# How a nanobody meets a Proteus helix-turn-helix protein

The starting design is a nanobody that sits along a helix of its target, an HTH cro/C1-type domain-containing protein from Proteus. All three of its binding loops (CDRs) touch the target, as does part of its framework. Every structure and binding effect described here is inferred by computation, not observed in an experiment.

Target sequence: MKNKKKKIDIKIGHFIRQRRLVLGLNGKDLAEKLNLSQQQISRYERGECSFSFYTLILFLKALDEDINNYIKCFDFESYLNN

Starting nanobody: QVQLQESGGGLVQPGGSLRLSCAASGDVSSIIFRGWYRQSPGKQRELVATISDEDIILHVYSVKGRFTISRENAKNAWYLQMNSLKPEDTGVYYCHAILRSRKNSWGQGTQVTVSS

Structure prediction before any mutation:
């Protein structure tokens, strides 16, 4: 259970980091948009913090990402089969 | 500066396989994300797969289990193995790199056509 959740958090963090970098944003730029610290951004991007659904929506909005694009990148069935 | 060159596209029947290759030259040590995008006619370019410098891989759900991204550091190259191809996979495939400077580099694109 814990290891599977950790793997998902890493993949979500990886997606967030990739999308930030595509936009040319550094960690400080994203931190300011979300009213978080750079350390918190780094922890999310490395999968050291779990994304609540609310927090994920805030990240996607800050990155101008459609949630449908996010869903395309994840195996929803594998996630549900915890 | 990084230059990217794709190869391996072509015409294939449904159910077939292709392997795309991306060769990178220039300041290749600055690349931190490697990826593949595709663009179908009349649609926006979309991410297909990406691999980080720590080998964390994402595939979009529509290609998961059928496509595999990999890389070969010794050749400064990465690949997209495409199996069980479907007509909806038809499009121009671009290799993509994100540099440590946060700049993006793109290849010229290679056509993949899946048709009877």
């Amino acid at each position: 259970m814990k290891n599977k959740k950790k793997k998902i958090d890493i993949k979500i963090g990886h997606f967030i980091r990739q999308r930030r970098l595509v936009l040319g944003l550094n960690g400080k730029d994203l931190a300011e948009k979300l009213n978080l610290s750079q350390q918190q951004i780094s922890r999310y991007e490395r999968g050291e913090c779990s994304f609540s659904f609310y927090t994920l929506i805030l990240f996607l909005k800050a990155l101008d990402e459609d949630i449908n694009n996010y869903i395309k990148c994840f195996d929803f069935e594998s996630y549900l089969n915890n | 500066q990084v230059q990217l060159q794709e190869s391996g596209g072509g015409l294939v029947q449904p159910g077939g396989s292709l392997r795309l290759s991306c060769a990178a030259s220039g300041d290749v040590s600055s690349i931190i994300f490697r990826g593949w995008y595709r663009q179908s006619p009349g649609k926006q370019r979309e991410l297909v797969a990406t691999i980080s410098d720590e080998d964390i891989i994402l595939h979009v759900y529509s290609v998961k289990g059928r496509f595999t991204i990999s890389r070969e550091n010794a050749k400064n190259a990465w690949y997209l193995q495409m199996n069980s191809l479907k007509p909806e996979d038809t499009g121009v495939y671009y290799c993509h790199a994100i540099l440590r400077s946060r700049k993006n580099s793109w290849g010229q694109g290679t056509q993949v056509t899946v048709s009877s």

Residues are numbered sequentially along each chain, not by an antibody scheme. At the centre, the binder's Phe33 in CDR1 rests against target His14, Arg17, Gln18 and Leu21, while framework Tyr37 hydrogen-bonds to target Gln18 and Arg19. On one side, CDR2 and the adjoining framework cover the target's Ile10, Lys11, His14 and Phe15 and reach the segment around Phe74. On the other, CDR3 meets target Leu21, Val22 and the loop that follows.

## CDR2 and the surface around target His14 and Phe15

The first trial puts valine in place of the binder's Ile56, and predicted binding is about unchanged. Valine, shorter by one carbon, still lies against target Ile10 and His14, although a backbone hydrogen bond to His14 disappears. Either branched side chain seems to cover this spot adequately. The starting design remains the running best.

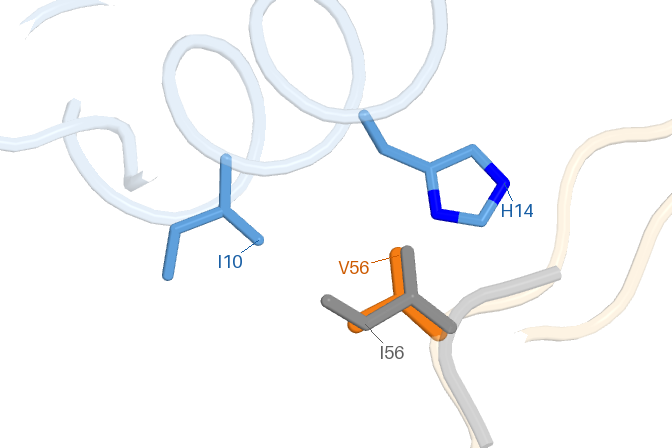
Valine (orange) in place of Ile56 (gray), with target Ile10 and His14 (blue). Dashes in these pictures mark polar contacts in a single prediction; the text follows the consensus of the predictions, so the two can differ.

Next come phenylalanine in place of Leu58 and alanine in place of Leu99, together a predicted gain. Leucine at 58 touches target Lys11, His14, Phe15 and Phe74, whereas the new ring settles against Phe15, Cys73 and Phe74, plausible company for an aromatic group. Position 99 has no lasting target contact before or after. Elsewhere, binder Ile32 leaves target Leu21, binder Ile98 leaves target Gln18, and binder Tyr61 loses its backbone hydrogen bond to target Lys72. The ring is a tempting explanation, but neither change can be credited alone. Both enter the running best.

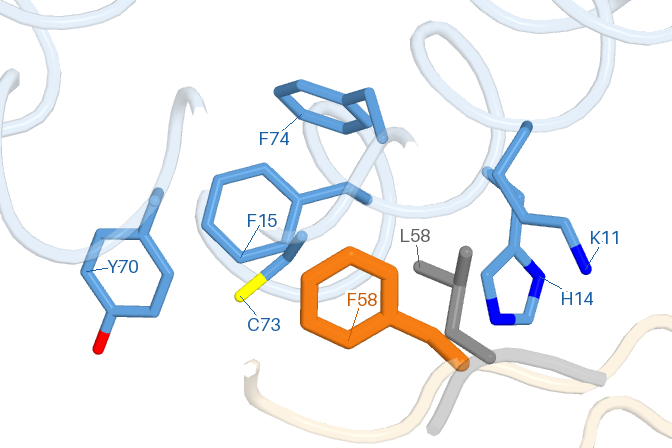
Phenylalanine in place of Leu58, with target Lys11, His14, Phe15, Cys73 and Phe74.

Alanine in place of Ser52, combined with leucine in place of Phe58, is predicted to weaken binding. Position 52 only grazes target His14 either way. Leucine touches target Lys11 and Phe15 but gives up Cys73 and Phe74. The binder also loses packing from Phe33, Thr50 and Ile98 to target His14, Gln18 and Val22, respectively. That suggests a looser fit along the helix, which either change could cause. Neither is kept.

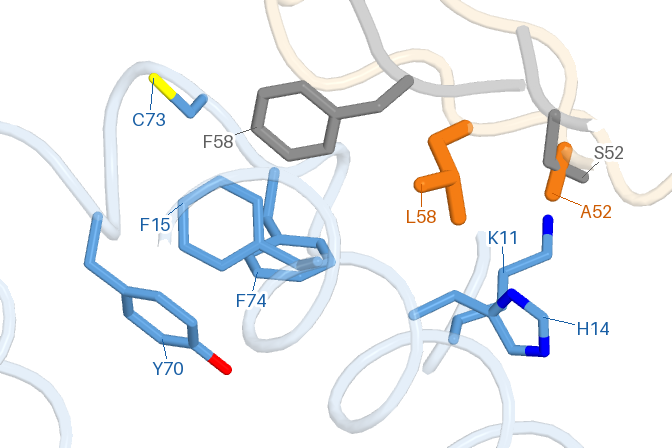
Leucine in place of Phe58 and alanine in place of Ser52, near target Lys11, His14, Phe15 and Phe74.

Tyrosine in place of Phe58, tried alone, gives a predicted loss. It keeps target Phe15 and Phe74, leaves Cys73, and both touches Lys11 and hydrogen-bonds to its backbone. Binder Tyr61 regains its bond to target Lys72, but the binder's Thr50 and Ile98 again slip off target Gln18 and Val22. Accommodating the extra hydroxyl may cost more in packing than the hydrogen bonds return. Phenylalanine stays.

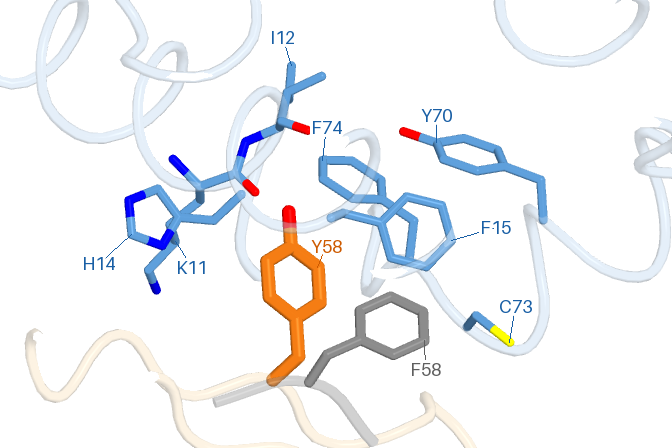
Tyrosine in place of Phe58, beside target Lys11, Phe15, Cys73 and Phe74.

## CDR1 and CDR3 around target Leu21

With tryptophan in place of Asn104, the predicted loss is large. In the running best, this CDR3 asparagine only brushes target Leu21 and Val22. The variant cannot be placed reliably on the target, so there are no new contacts to interpret. The bulky indole may simply lack room, and the change is dropped.

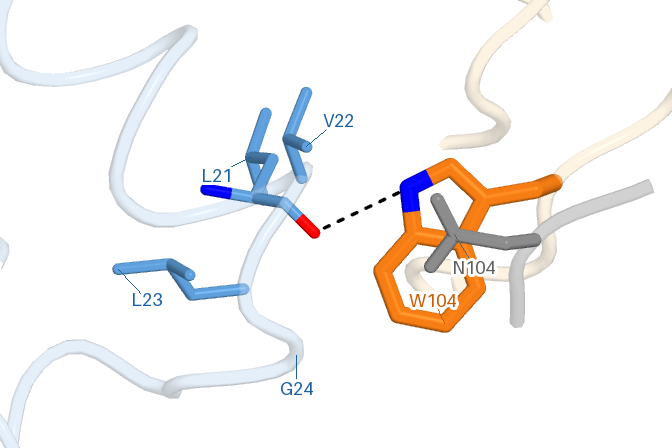
Tryptophan in place of Asn104, with target Leu21, Val22, Leu23 and Gly24.

Glutamate in place of Phe33 is predicted to weaken binding. It forms a salt bridge with target Arg17 and still touches Gln18, but the ring's packing against His14 and Leu21 is gone. A charge pair exposed to water often yields little net benefit, and here it apparently cannot replace a broad nonpolar face lying across the helix. The binder keeps Phe33.

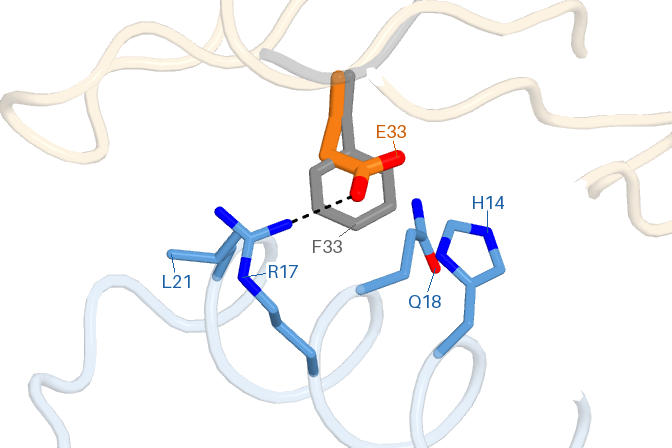
Glutamate in place of Phe33, with target His14, Arg17, Gln18 and Leu21.

Isoleucine in place of Arg102 leaves predicted binding about level. Both side chains lie against target Leu21, Gly24 and Asn26. This suggests that arginine serves here largely through the packing of its long side chain, with the positive charge being dispensable. The running best is unchanged.

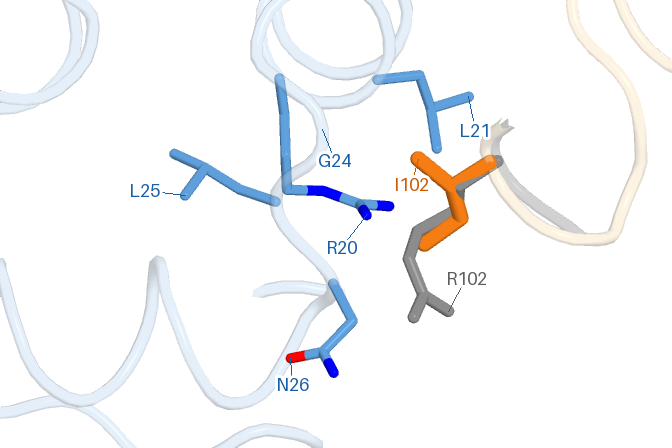
Isoleucine in place of Arg102, near target Leu21, Gly24 and Asn26.

The next trial pairs leucine in place of Ile51 with valine in place of Ile98, and is predicted to strengthen binding. Position 51 goes from a faint touch on target His14 to no steady contact, while the smaller valine retains target Leu21 and Val22. The additions appear elsewhere: binder Ile32 returns to target Leu21, binder Arg102 reaches target Leu25, and binder Asn104 hydrogen-bonds to the backbone of target Val22. Trimming position 98 may let its neighbours settle closer, though position 51 could also contribute. Both changes are carried forward.

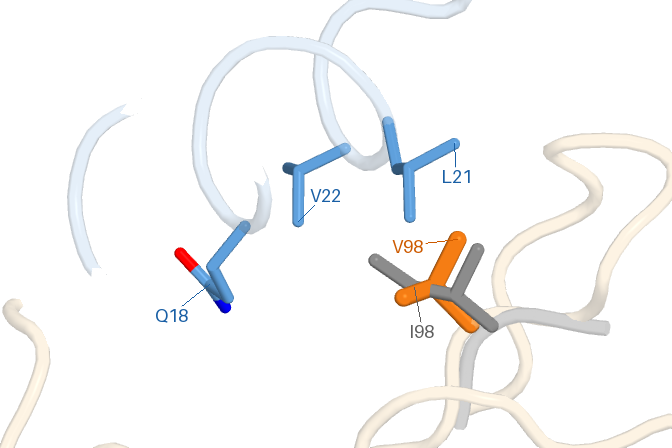
Valine in place of Ile98, with target Gln18, Leu21 and Val22.

Valine in place of Phe33 together with asparagine in place of Arg102 brings a large predicted loss. The original side chains both lean on target Leu21, with the phenylalanine extending along the helix and the arginine covering the loop and hydrogen-bonding to the backbone of target Gly24. Shortening both yields no dependable model of the complex. Lost packing is a likely cause, but the share of each change is unknown, and neither is kept.

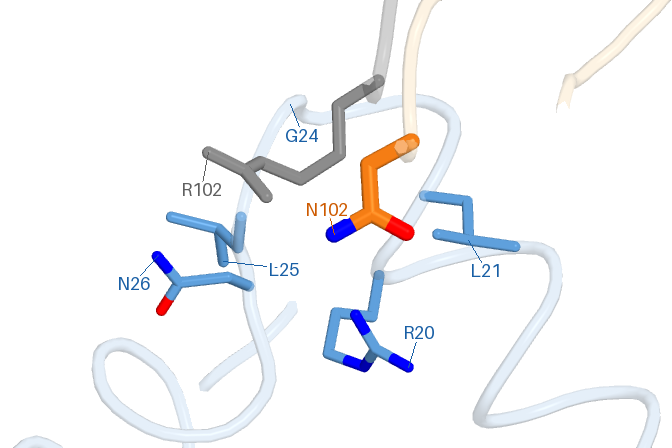
Asparagine in place of Arg102, with target Leu21, Gly24, Leu25 and Asn26.

## Along the helix, from target Lys11 to the Gly24 loop

Threonine in place of Ile57 and glutamine in place of Asn104 make little predicted difference. Threonine keeps the backbone hydrogen bond to target Lys11 and adds another bond to that residue. Glutamine reproduces asparagine's packing and hydrogen bond at target Val22. Meanwhile, binder Val98 loses contact with target Leu21 and Val22, so the new polar contact and the lost packing may offset each other. The running best stands.

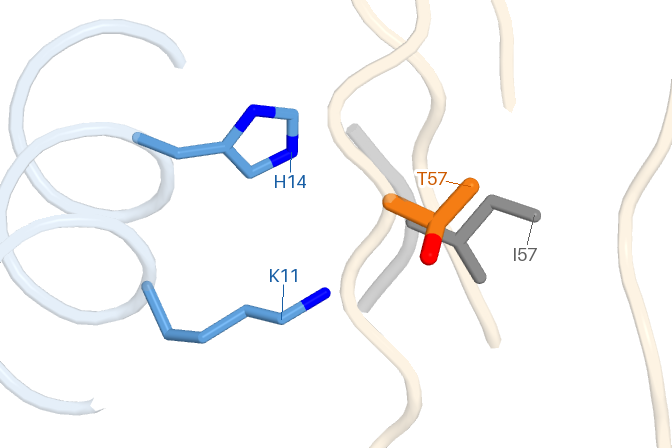
Threonine in place of Ile57, beside target Lys11 and His14.

Serine in place of Phe33, with tryptophan in place of His96, is predicted to weaken binding sharply. The first change removes the ring that spans the helix, and the second adds bulk where histidine only skims target Gln18 and Val22. The modelled placement is too uncertain to show what happens, but a gap at one position, crowding at the other, or both could be responsible. The pair is discarded.

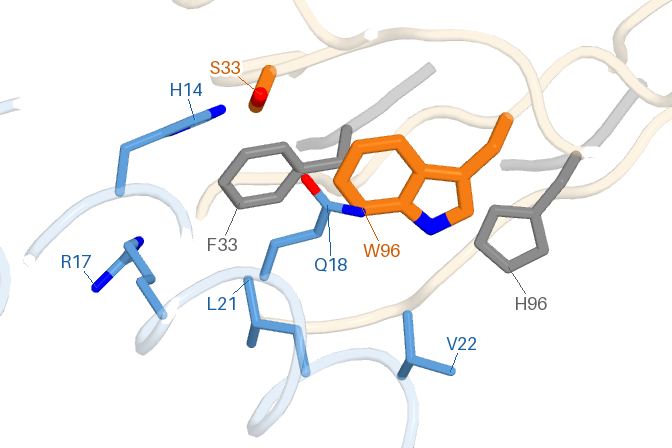
Serine in place of Phe33 and tryptophan in place of His96, with target His14, Arg17, Gln18, Leu21 and Val22.

With asparagine in place of Asp53 and serine in place of Phe58, predicted binding holds about steady. Position 53 loses a marginal contact with target Arg17, and serine hardly reaches the Phe15 and Phe74 that the ring covered. The binder's Ile57 also loses its bond to target Lys11, and its Val60 and Tyr61 release target Cys73. In exchange, binder Ser52 and Glu54 close on target His14, with Ser52 forming a hydrogen bond. CDR2 seems to have another, comparable way to sit. Neither change is adopted.

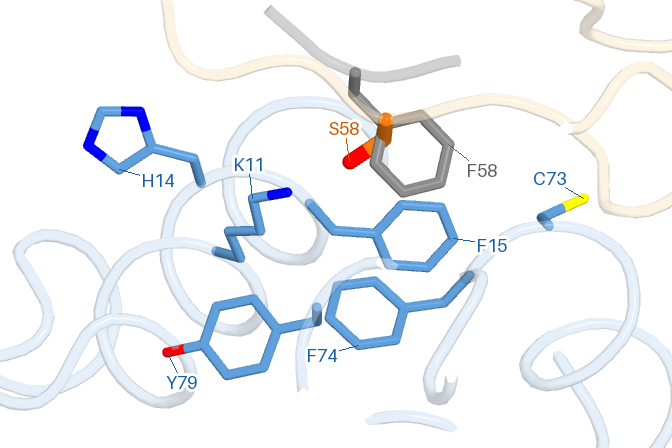
Serine in place of Phe58, near target Lys11, His14, Phe15, Cys73 and Phe74.

Leucine in place of Phe58, this time alone, is predicted to be roughly neutral. Leucine again touches target Lys11 and Phe15, and binder Ser52 and Glu54 engage target His14. That may compensate for the lost contacts of binder Tyr37, Thr50 and Val60 with target Arg19, Gln18 and Cys73, respectively. Phe58 stays, but it appears dispensable in this setting. The earlier predicted loss with leucine may therefore owe something to the accompanying alanine at 52, although the running best has changed since then.

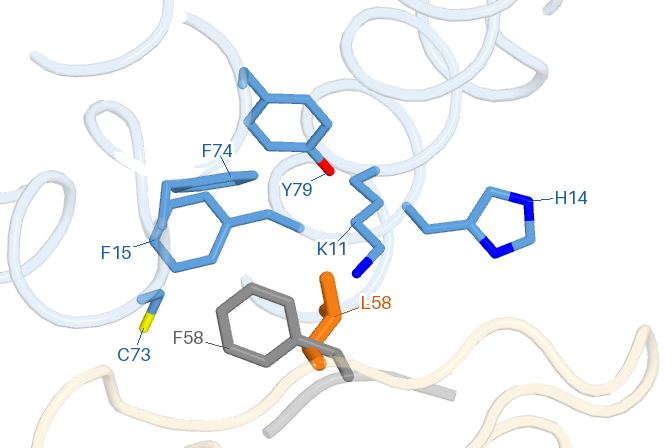
Leucine in place of Phe58, with target Lys11, His14, Phe15, Cys73 and Phe74.

Glutamate in place of Arg102 produces a predicted loss. It keeps target Leu21 and forms a salt bridge with Arg20, but abandons Gly24, Leu25 and Asn26. Contacts shift across the interface: binder Asn104 gains a hydrogen bond to the backbone of target Leu21, for example, while binder Ile57 and Tyr61 lose their backbone bonds to target Lys11 and Cys73. Since uncharged isoleucine was tolerated earlier, leaving the loop is a likelier cause than losing the positive charge. Arginine remains.

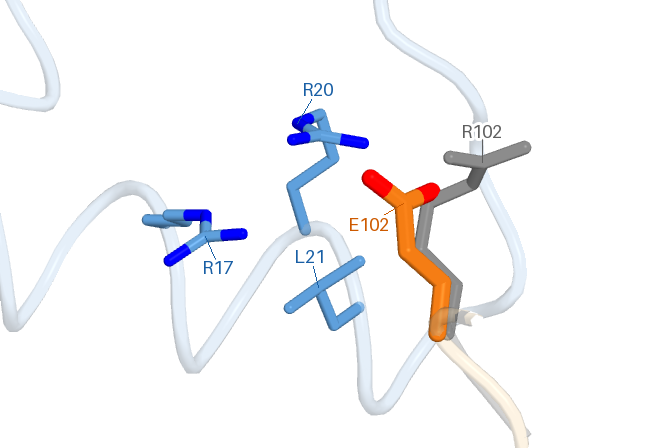
Glutamate in place of Arg102, with the old binder laid onto the new pose, near target Arg17, Arg20 and Leu21.

## CDR2 beside target Lys11 and His14

Proline in place of Ile57 is predicted to strengthen binding. The backbone hydrogen bond to target Lys11 survives, as proline can still accept one through its carbonyl. Binder Ser52 now touches and hydrogen-bonds to target His14, and binder Glu54 packs there too, while binder Lys64 loses a hydrogen bond to target Ser78. Proline restricts the backbone and may favor a loop shape that reaches His14 without releasing Lys11. It joins the running best.

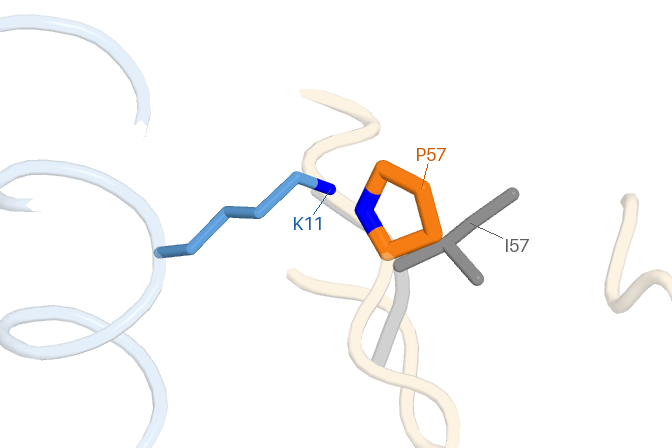
Proline in place of Ile57, with target Lys11.

Glutamine in place of both Ile56 and Pro57 has little effect on predicted binding. At 56 it covers the same target Ile10, Lys11 and His14 as isoleucine, presumably using its methylene groups. At 57 the backbone bond to Lys11 gives way to a glancing contact. These contacts do not explain why losing proline costs so little. The running best is retained.

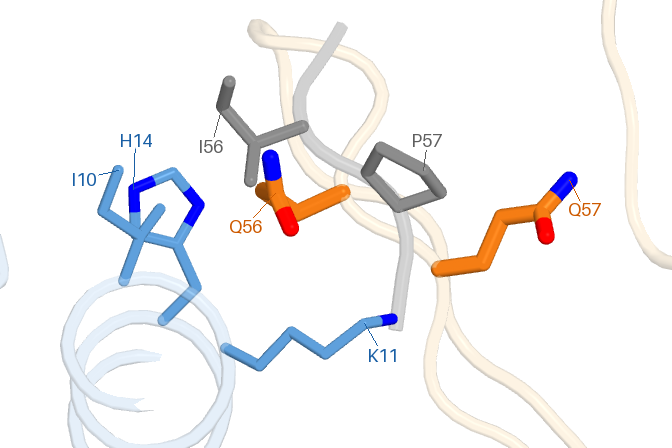
Glutamines in place of Ile56 and Pro57, near target Ile10, Lys11 and His14.

Arginine in place of Ser52 leads to a large predicted loss. The small serine fits against target His14 and hydrogen-bonds to it, whereas the variant has no trustworthy bound arrangement. A long, charged side chain probably does not fit this close to the helix. Serine stays.

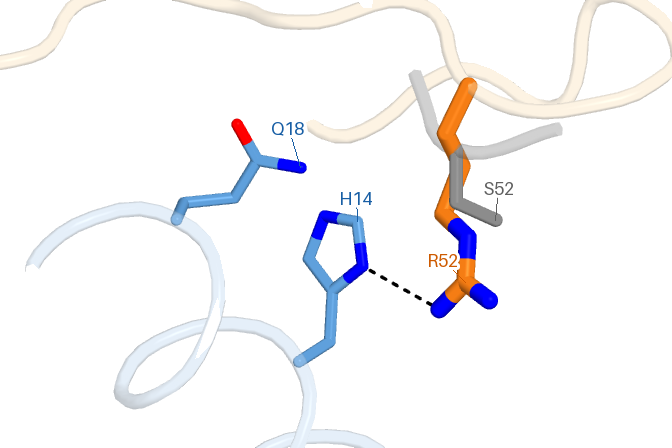
Arginine in place of Ser52, with target His14 and Gln18.

## The whole interface

The best design overall carries leucine in place of Ile51, proline in place of Ile57, phenylalanine in place of Leu58, valine in place of Ile98 and alanine in place of Leu99. It shows a large predicted gain over the start, and its interface is modelled with confidence.

Final nanobody: QVQLQESGGGLVQPGGSLRLSCAASGDVSSIIFRGWYRQSPGKQRELVATLSDEDIPFHVYSVKGRFTISRENAKNAWYLQMNSLKPEDTGVYYCHAVARSRKNSWGQGTQVTVSS

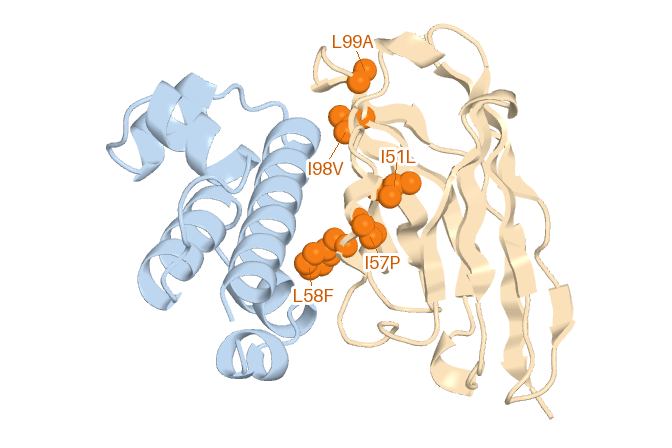
The final complex, with the target in pale blue, the binder in pale orange and side chains that differ from the start as orange spheres.

Against this target, the predictions favor continuous packing along the helix. At the centre they favor phenylalanine at binder position 33, spanning target His14 to Leu21. Every variant lacking it is a predicted loss, though only glutamate is tested alone. In CDR3 they favor a compact hydrophobic residue at 98, a side chain at 102 that covers target Leu21 and the following loop (arginine or isoleucine), and an amide at 104 that can reach the backbone of target Val22. Framework Tyr37 and Tyr61 supply hydrogen bonds, but their importance is untested.

In CDR2, the predictions favor a small serine at 52 against target His14 and proline at 57, though proline is not indispensable. Position 56 is tolerant. Phenylalanine at 58 suits target Phe15 and Phe74, yet smaller residues do about as well in models where Ser52 and Glu54 engage the target's His14.

The predictions argue against arginine at 52, tryptophan at 104, tyrosine at 58, and glutamate at 33 or 102. On this surface, a new salt bridge or hydrogen bond is not expected to help when it comes at the cost of packing.